# Mutating a helical minibinder against a DUF1476 protein

The target was a DUF1476 domain-containing protein from Epibacterium ulvae, possibly one domain of it: MTTFDERETAFENKFAHQQTLLFFALARSNKLLGLWAASILGKPKDAADAYAASLVHEELRTATPGRVLERVAEDLHNSRSMEAVAKKHSQLLADVIEDLYHNPNQRIPNPTALP

The starting design was a 63-residue minibinder: SDEDDEEFIEEGAKRRAATYLPPIRKYLRSSRDEKRAKKIEKRILKRLIPIFIKIFKALLEEL

Predicted complex (target, then binder):
């Protein structure tokens, strides 16, 4: 037998957990997108890390996930279209979600050379 | 990191967590107790903000 408080707590725990996983996947995919874009721009490691950090800061400045994609597309304008950027982001998001499914503990692998 | 970076991250995380409020309110408005629904919403938001801060900090610290 479950009280109202127990049902309420179960809902809150499940919702908070699901939103945490979704948010982590989105935030990490944005960071990985930044590293990918920096590689296309020919940035060495320090500059690539700074570029990825600038995208995390852009996400912090606004709550609109599409803003990061727009920024990356603007930066890559002659190298990649907005469609190509969105496609890469979708792939990175899927990869992060798959990794979370197989390793449910929070894990943040070091960014390395991305294609 | 300095305290300006900490405040920036905290404000960003708060802003980001607030983006989940419309879905929470929609679900909770199907409840018959609007005061209870608001209480649940506030508790959820309070839990999300520190988690989002931790995630942002971890992502930036790797760089």
């Amino acid at each position: 037998m479950t009280t109202f408080d127990e049902r309420e707590t179960a809902f809150e725990n499940k919702f908070a957990h699901q939103q945490t996983l979704l948010f982590f996947a989105l935030a990490r995919s944005n960071k990985l997108l930044g590293l990918w874009a920096a590689s296309i721009l020919g940035k060495p490691k320090d500059a690539a890390d700074a570029y990825a950090a600038s995208l995390v800061h852009e996400e912090l400045r606004t709550a609109t996930p599409g803003r990061v994609l727009e920024r990356v597309a603007e930066d890559l304008h002659n190298s990649r279209s907005m469609e190509a950027v969105a496609k890469k982001h979708s792939q990175l998001l899927a990869d992060v979600i798959e990794d979370l499914y197989h390793n449910p503990n929070q894990r943040i692998p070091n960014p390395t050379a991305l294609p | 990191s300095d305290e300006d970076d900490e405040e920036f991250i905290e404000e960003g995380a708060k802003r980001r967590a607030a983006t989940y409020l419309p879905p929470i309110r929609k679900y909770l408005r199907s409840s018959r107790d609007e005061k209870r629904a608001k209480k649940i919403e506030k508790r959820i938001l309070k839990r999300l903000i520190p988690i989002f801060i931790k995630i942002f900090k971890a992502l930036l610290e790797e760089l």

The site was largely helical. It ran from the target's acidic E8 and E12, past the aromatic F15, F23 and F24, to the basic R28 and K31, and included a neighbouring stretch from D49 to A63. The binder laid its second helix along this surface, with further contacts from its first helix and the connecting loop.

All structures and outcomes here came from computation, and no affinity was measured. Each variant was compared with the reference, the best design up to that point.

## F52→L

Due to F52→L, the predicted interaction was undermined. In the binder's second helix, F52 had rested against the target's F23. Leucine kept that contact, although nearby binder L48 lost touch with target Q19. Leucine is smaller and lacks a flat face, so a large nonpolar ring may have fitted F23 better. The starting design remained the reference.

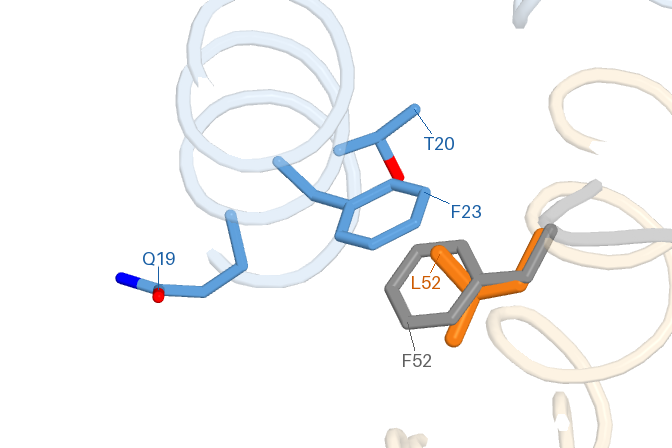
F52→L is shown near target Q19, T20 and F23, with the old side chain gray, the new one orange and target residues blue. The close-ups each come from a single predicted structure, whose polar contacts are dashed; the text goes by what most predictions agree on, which may be fewer bonds.

## E62→Q

The E62→Q variant was predicted to be a much weaker binder than the reference. Near the end of the second helix, E62 had formed salt bridges with the target's R28 and K31. Glutamine offered only a hydrogen bond to K31. Because the two side chains are nearly the same shape, the missing negative charge was the likely cause. E62 was kept.

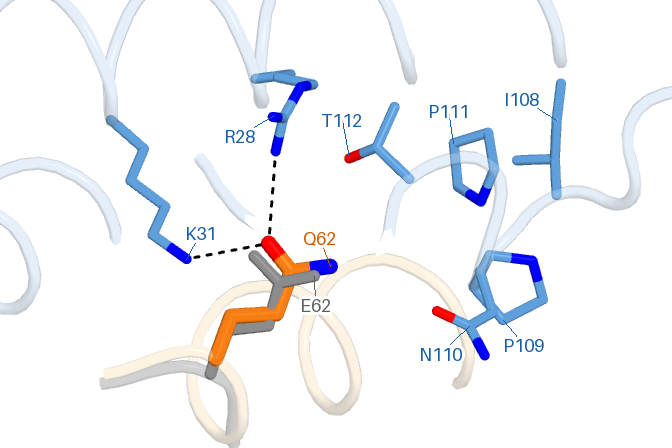
E62→Q is shown with target R28, K31 and residues I108 to T112.

## R36→L

The R36→L variant probably bound about as strongly as the reference, according to the prediction. Early in the second helix, R36 had touched the target's F4 and formed a salt bridge with its E8. Leucine retained only the F4 contact. Binder R43 also paired with E8, which may have made the lost bridge dispensable. The mutation was not adopted.

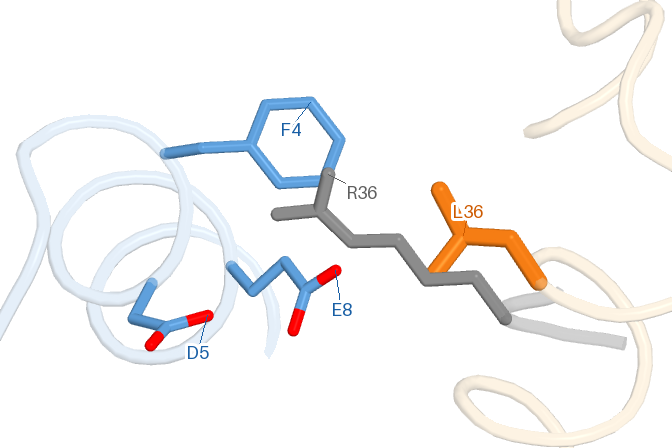
R36→L is shown with target F4, D5 and E8.

## R15→E

The R15→E variant showed poorer predicted binding. From the first helix, R15 had hydrogen-bonded to the backbone of target L60 and R61 and leaned on target A63. Glutamate scarcely reached any of them. Arginine can donate hydrogen bonds to backbone carbonyls, whereas the shorter, negative glutamate cannot, which plausibly explains the loss. R15 stayed.

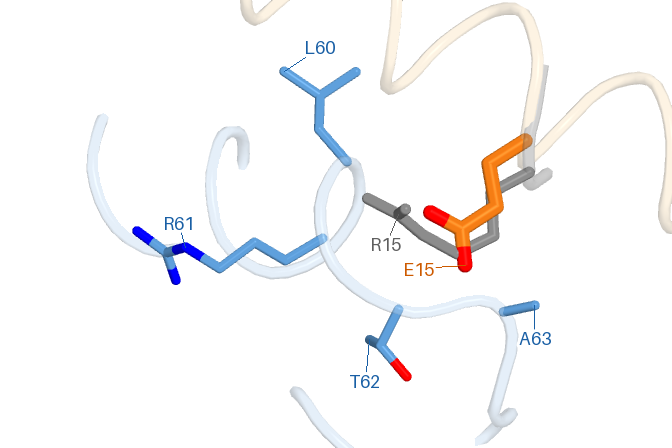
R15→E is shown with target L60, R61, T62 and A63.

## R16→K

Due to R16→K, the modelled interaction was reinforced. This first-helix arginine had touched the target's F23 and formed a salt bridge with its E59. Lysine lay against both residues and hydrogen-bonded to the backbone of target E59 and T62. Its compact charged tip may have suited that spot better than arginine's broad one.

The surroundings shifted too. Binder Y20 gained a backbone hydrogen bond with target Q19 and binder P22 met target F15, while binder I24 and Y27 left target F15 and F11. The gain therefore may not have been purely local. This variant became the reference.

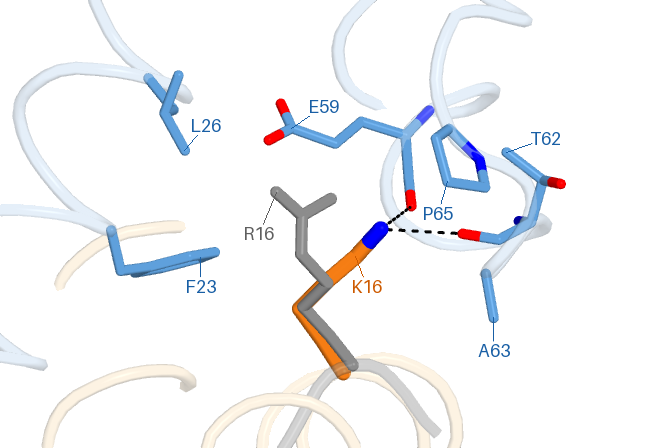
R16→K is shown with target F23, L26, E59, T62, A63 and P65.

## Y20→R

The Y20→R variant was a weaker binder than the new reference in the prediction. At the end of the first helix, Y20 had nestled against the target's Q19, L22 and F23, besides making its backbone hydrogen bond. Arginine merely touched Q19. A charged, flexible chain was probably a poor substitute for a ring over the nonpolar L22 and F23. Y20 was retained.

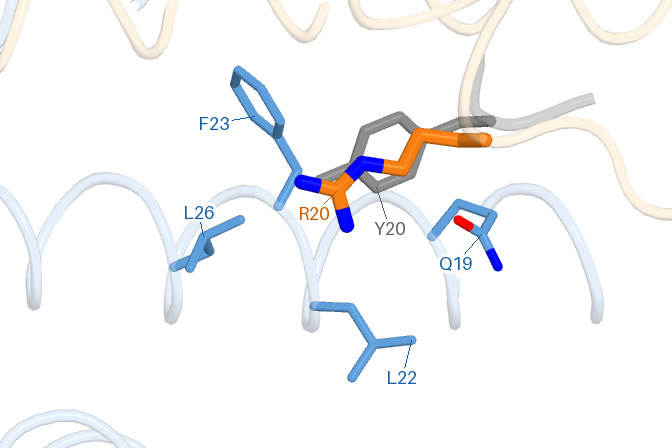
Y20→R is shown with target Q19, L22, F23 and L26.

## F52→K

The F52→K variant was expected to bind far less strongly. Lysine still reached the target's F23, as phenylalanine had, but binder Y20 lost its hold on target L22 and its hydrogen bond with Q19, and binder P22 left target F15. Placing a charge in this nonpolar patch likely cost more than leucine's change of shape had. The mutation was discarded.

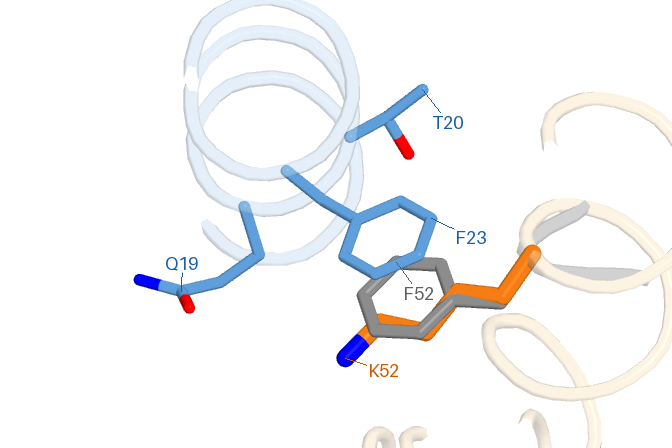
F52→K is shown with target Q19, T20 and F23.

## R47→E

The R47→E variant showed poorer computed binding. Midway along the second helix, R47 had hydrogen-bonded to the target's N13. Glutamate lost that bond and touched target A16 instead. It also brought a negative charge near the target's E12, so repulsion may have added to the cost. The reference kept R47.

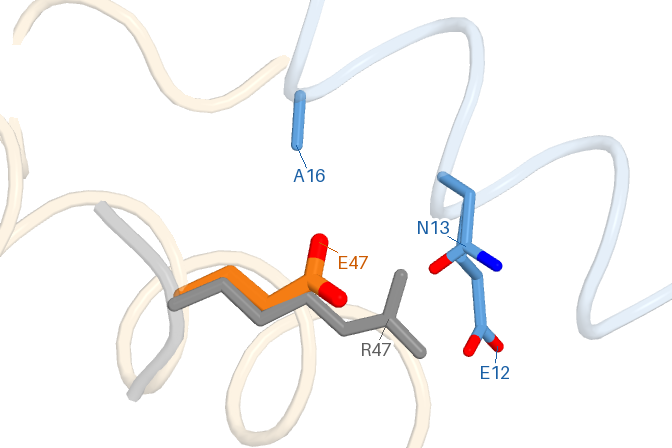
R47→E is shown with target E12, N13 and A16.

## I51→W

With I51→W, the predicted interaction was essentially undisturbed. In the reference, this second-helix isoleucine touched the target's T20 and its tail residues P109, P111 and L114. Tryptophan kept all of these except P111. There seemed to be room for a larger nonpolar group beside the tail, but no reward for supplying one. The mutation was left out.

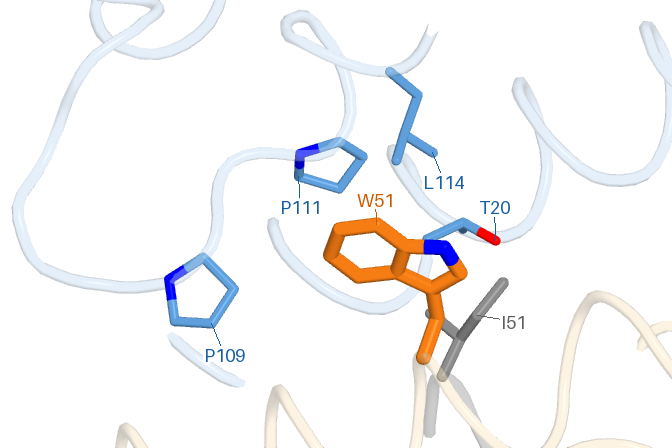
I51→W is shown with target T20, P109, P111 and L114.

## L63→N

The L63→N variant was predicted to be a stronger binder than the reference. Leucine, the binder's last residue, had contacted the target's K31, D49, A52 and A53, whereas asparagine touched only D49. Elsewhere, binder R15, R47 and L59 picked up contacts with target T62, A16 and V56, respectively, while binder K16 lost its hydrogen bond to T62.

These contacts did not clearly explain the improvement. A small polar residue may simply have been more comfortable at a chain end near charged groups. The variant, carrying both K16 and N63, became the reference.

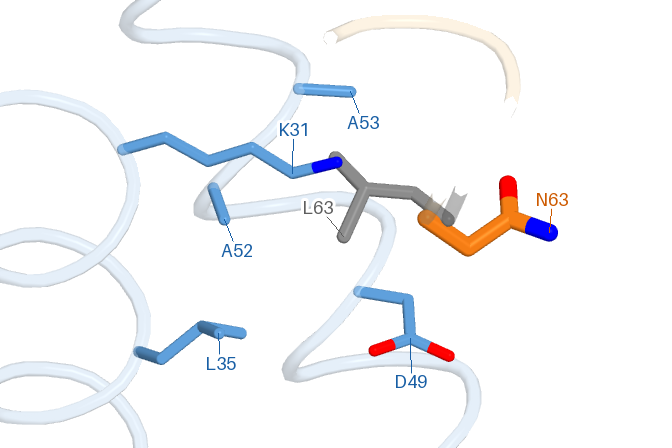
L63→N is shown with target K31, L35, D49, A52 and A53.

## E34→R

The E34→R variant was expected to bind about as strongly as the reference. Position 34 lay at the beginning of the binder's second helix, where neither glutamate nor arginine made lasting contact with the target. That distance probably explains why even a charge reversal mattered little. The reference was unchanged.

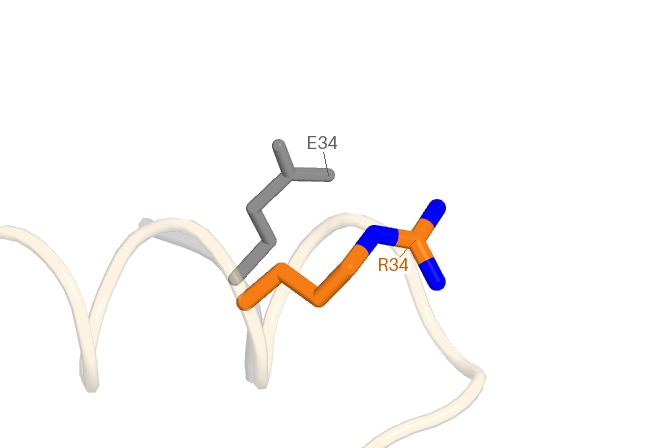
E34→R is shown with no target residue close enough to be drawn.

## F52→H

The F52→H variant showed much poorer predicted binding. Histidine preserved the contact with the target's F23, but binder Y20 came away from target L22 and F23 and lost its hydrogen bond with Q19. A ring alone was evidently not enough, as histidine's is smaller and polar. Together with the leucine and lysine variants, this suggested that the position needed nonpolar character above all, and ideally phenylalanine's shape as well. F52 stayed.

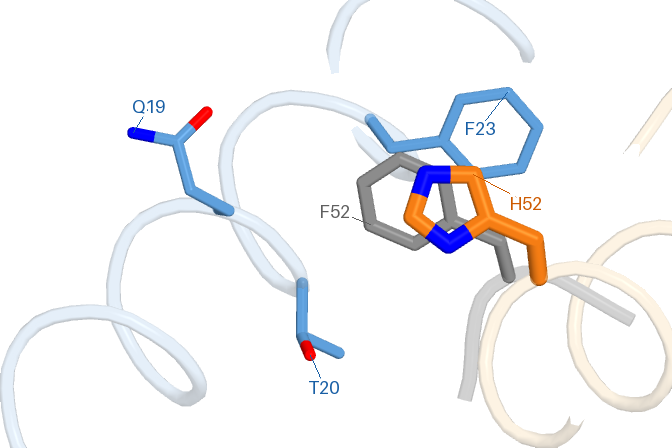
F52→H is shown with target Q19, T20 and F23.

## P23→L

Due to P23→L, the modelled interaction was severely undermined. The proline, in the loop between the binder's helices, had no persistent contact with the target. Leucine reached target F15, and binder I24 and Y27 returned to target F15 and F11. However, binder Y20 lost its contacts with target L22 and F23 and its hydrogen bond with Q19. Proline restricts the backbone, so it may have held the loop in a shape that positioned Y20. It was retained.

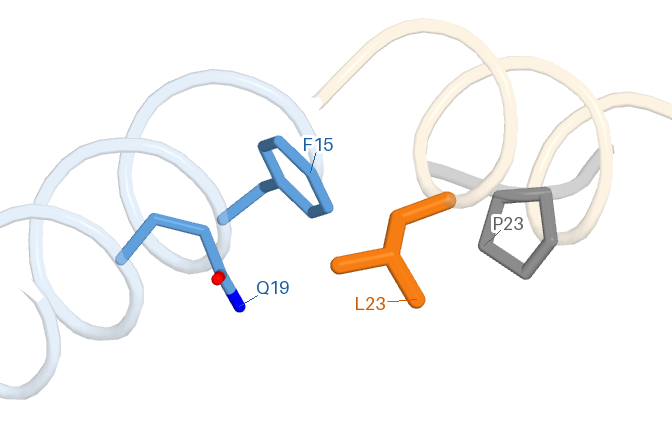
P23→L is shown with target F15 and Q19.

## L60→A

The L60→A variant was a far weaker predicted binder than the reference. Late in the second helix, the binder's L60 had fitted against the target's A53, V56 and H57. Alanine was too short to make much contact with them and probably left a gap in this largely nonpolar patch. The mutation was dropped.

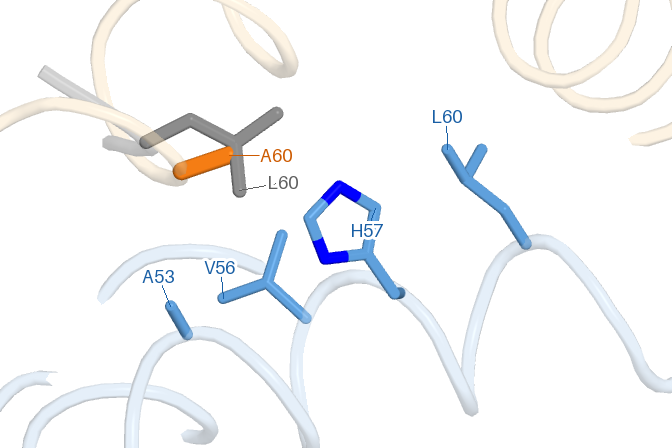
Binder L60→A is shown with target A53, V56, H57 and L60.

## K54→Y

By the prediction, the K54→Y variant probably bound as strongly as the reference. This second-helix lysine had not consistently touched the target, whereas tyrosine reached the target's P109 and L114. As with I51→W, a large ring against the tail brought no benefit, perhaps because that segment was too flexible to provide a firm surface. K54 was kept.

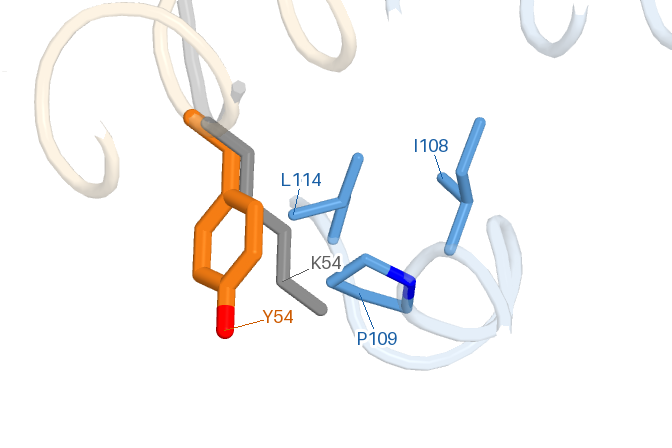
K54→Y is shown with target I108, P109 and L114.

## L60→Q

The L60→Q variant showed much poorer modelled binding. Glutamine hydrogen-bonded to the target's H57 but gave up leucine's snug contact with target A53, V56 and H57. Binder F8 and R15 also lost nearby contacts. Since neither small alanine nor polar glutamine could substitute, the position appeared to need both bulk and hydrophobicity. Leucine remained.

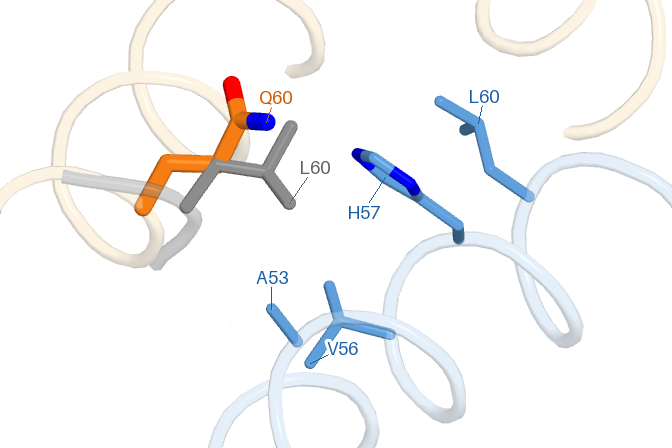
Binder L60→Q is shown with target A53, V56, H57 and L60.

## The final design

The best design carried R16→K/L63→N: SDEDDEEFIEEGAKRKAATYLPPIRKYLRSSRDEKRAKKIEKRILKRLIPIFIKIFKALLEEN

It was predicted to bind far better than the starting design, and its interface was modelled with confidence. In this final model, binder K16 formed a salt bridge with target E59, and binder E62 added a hydrogen bond to the backbone of target N110.

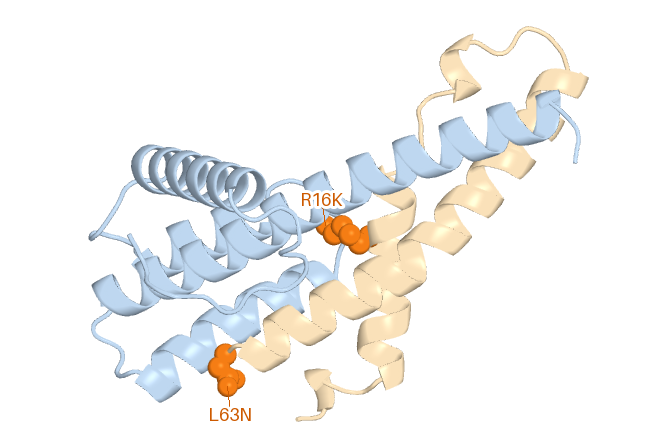
The final complex is shown with the target pale blue, the binder pale orange and the side chains of K16 and N63 as orange spheres.

## What this target wants from a binder

The predictions favored a nonpolar centre, with phenylalanine at binder position 52 against target F23, leucine at 60 against target A53, V56 and H57, and tyrosine at 20 over target L22 and F23. Binder F8, I44, L48, I55, F56 and L59 also lined the interface, although none was mutated.

Around that centre, they favored a negative charge at binder position 62 for target R28 and K31, and arginines at 15 and 47 to hydrogen-bond with the target's L60–R61 backbone and N13. Lysine was preferred to arginine at 16, near target E59, and asparagine to leucine at 63. Proline at 23 was worth keeping despite making no lasting contact.

The changes to avoid were smaller or more polar side chains at 52 and 60, arginine at 20, loss of the charge at 62, glutamate at 15 or 47, and leucine in place of the loop proline. Binder positions 34, 36, 51 and 54 tolerated the substitutions tried, but adding bulk against the target's tail brought no predicted gain.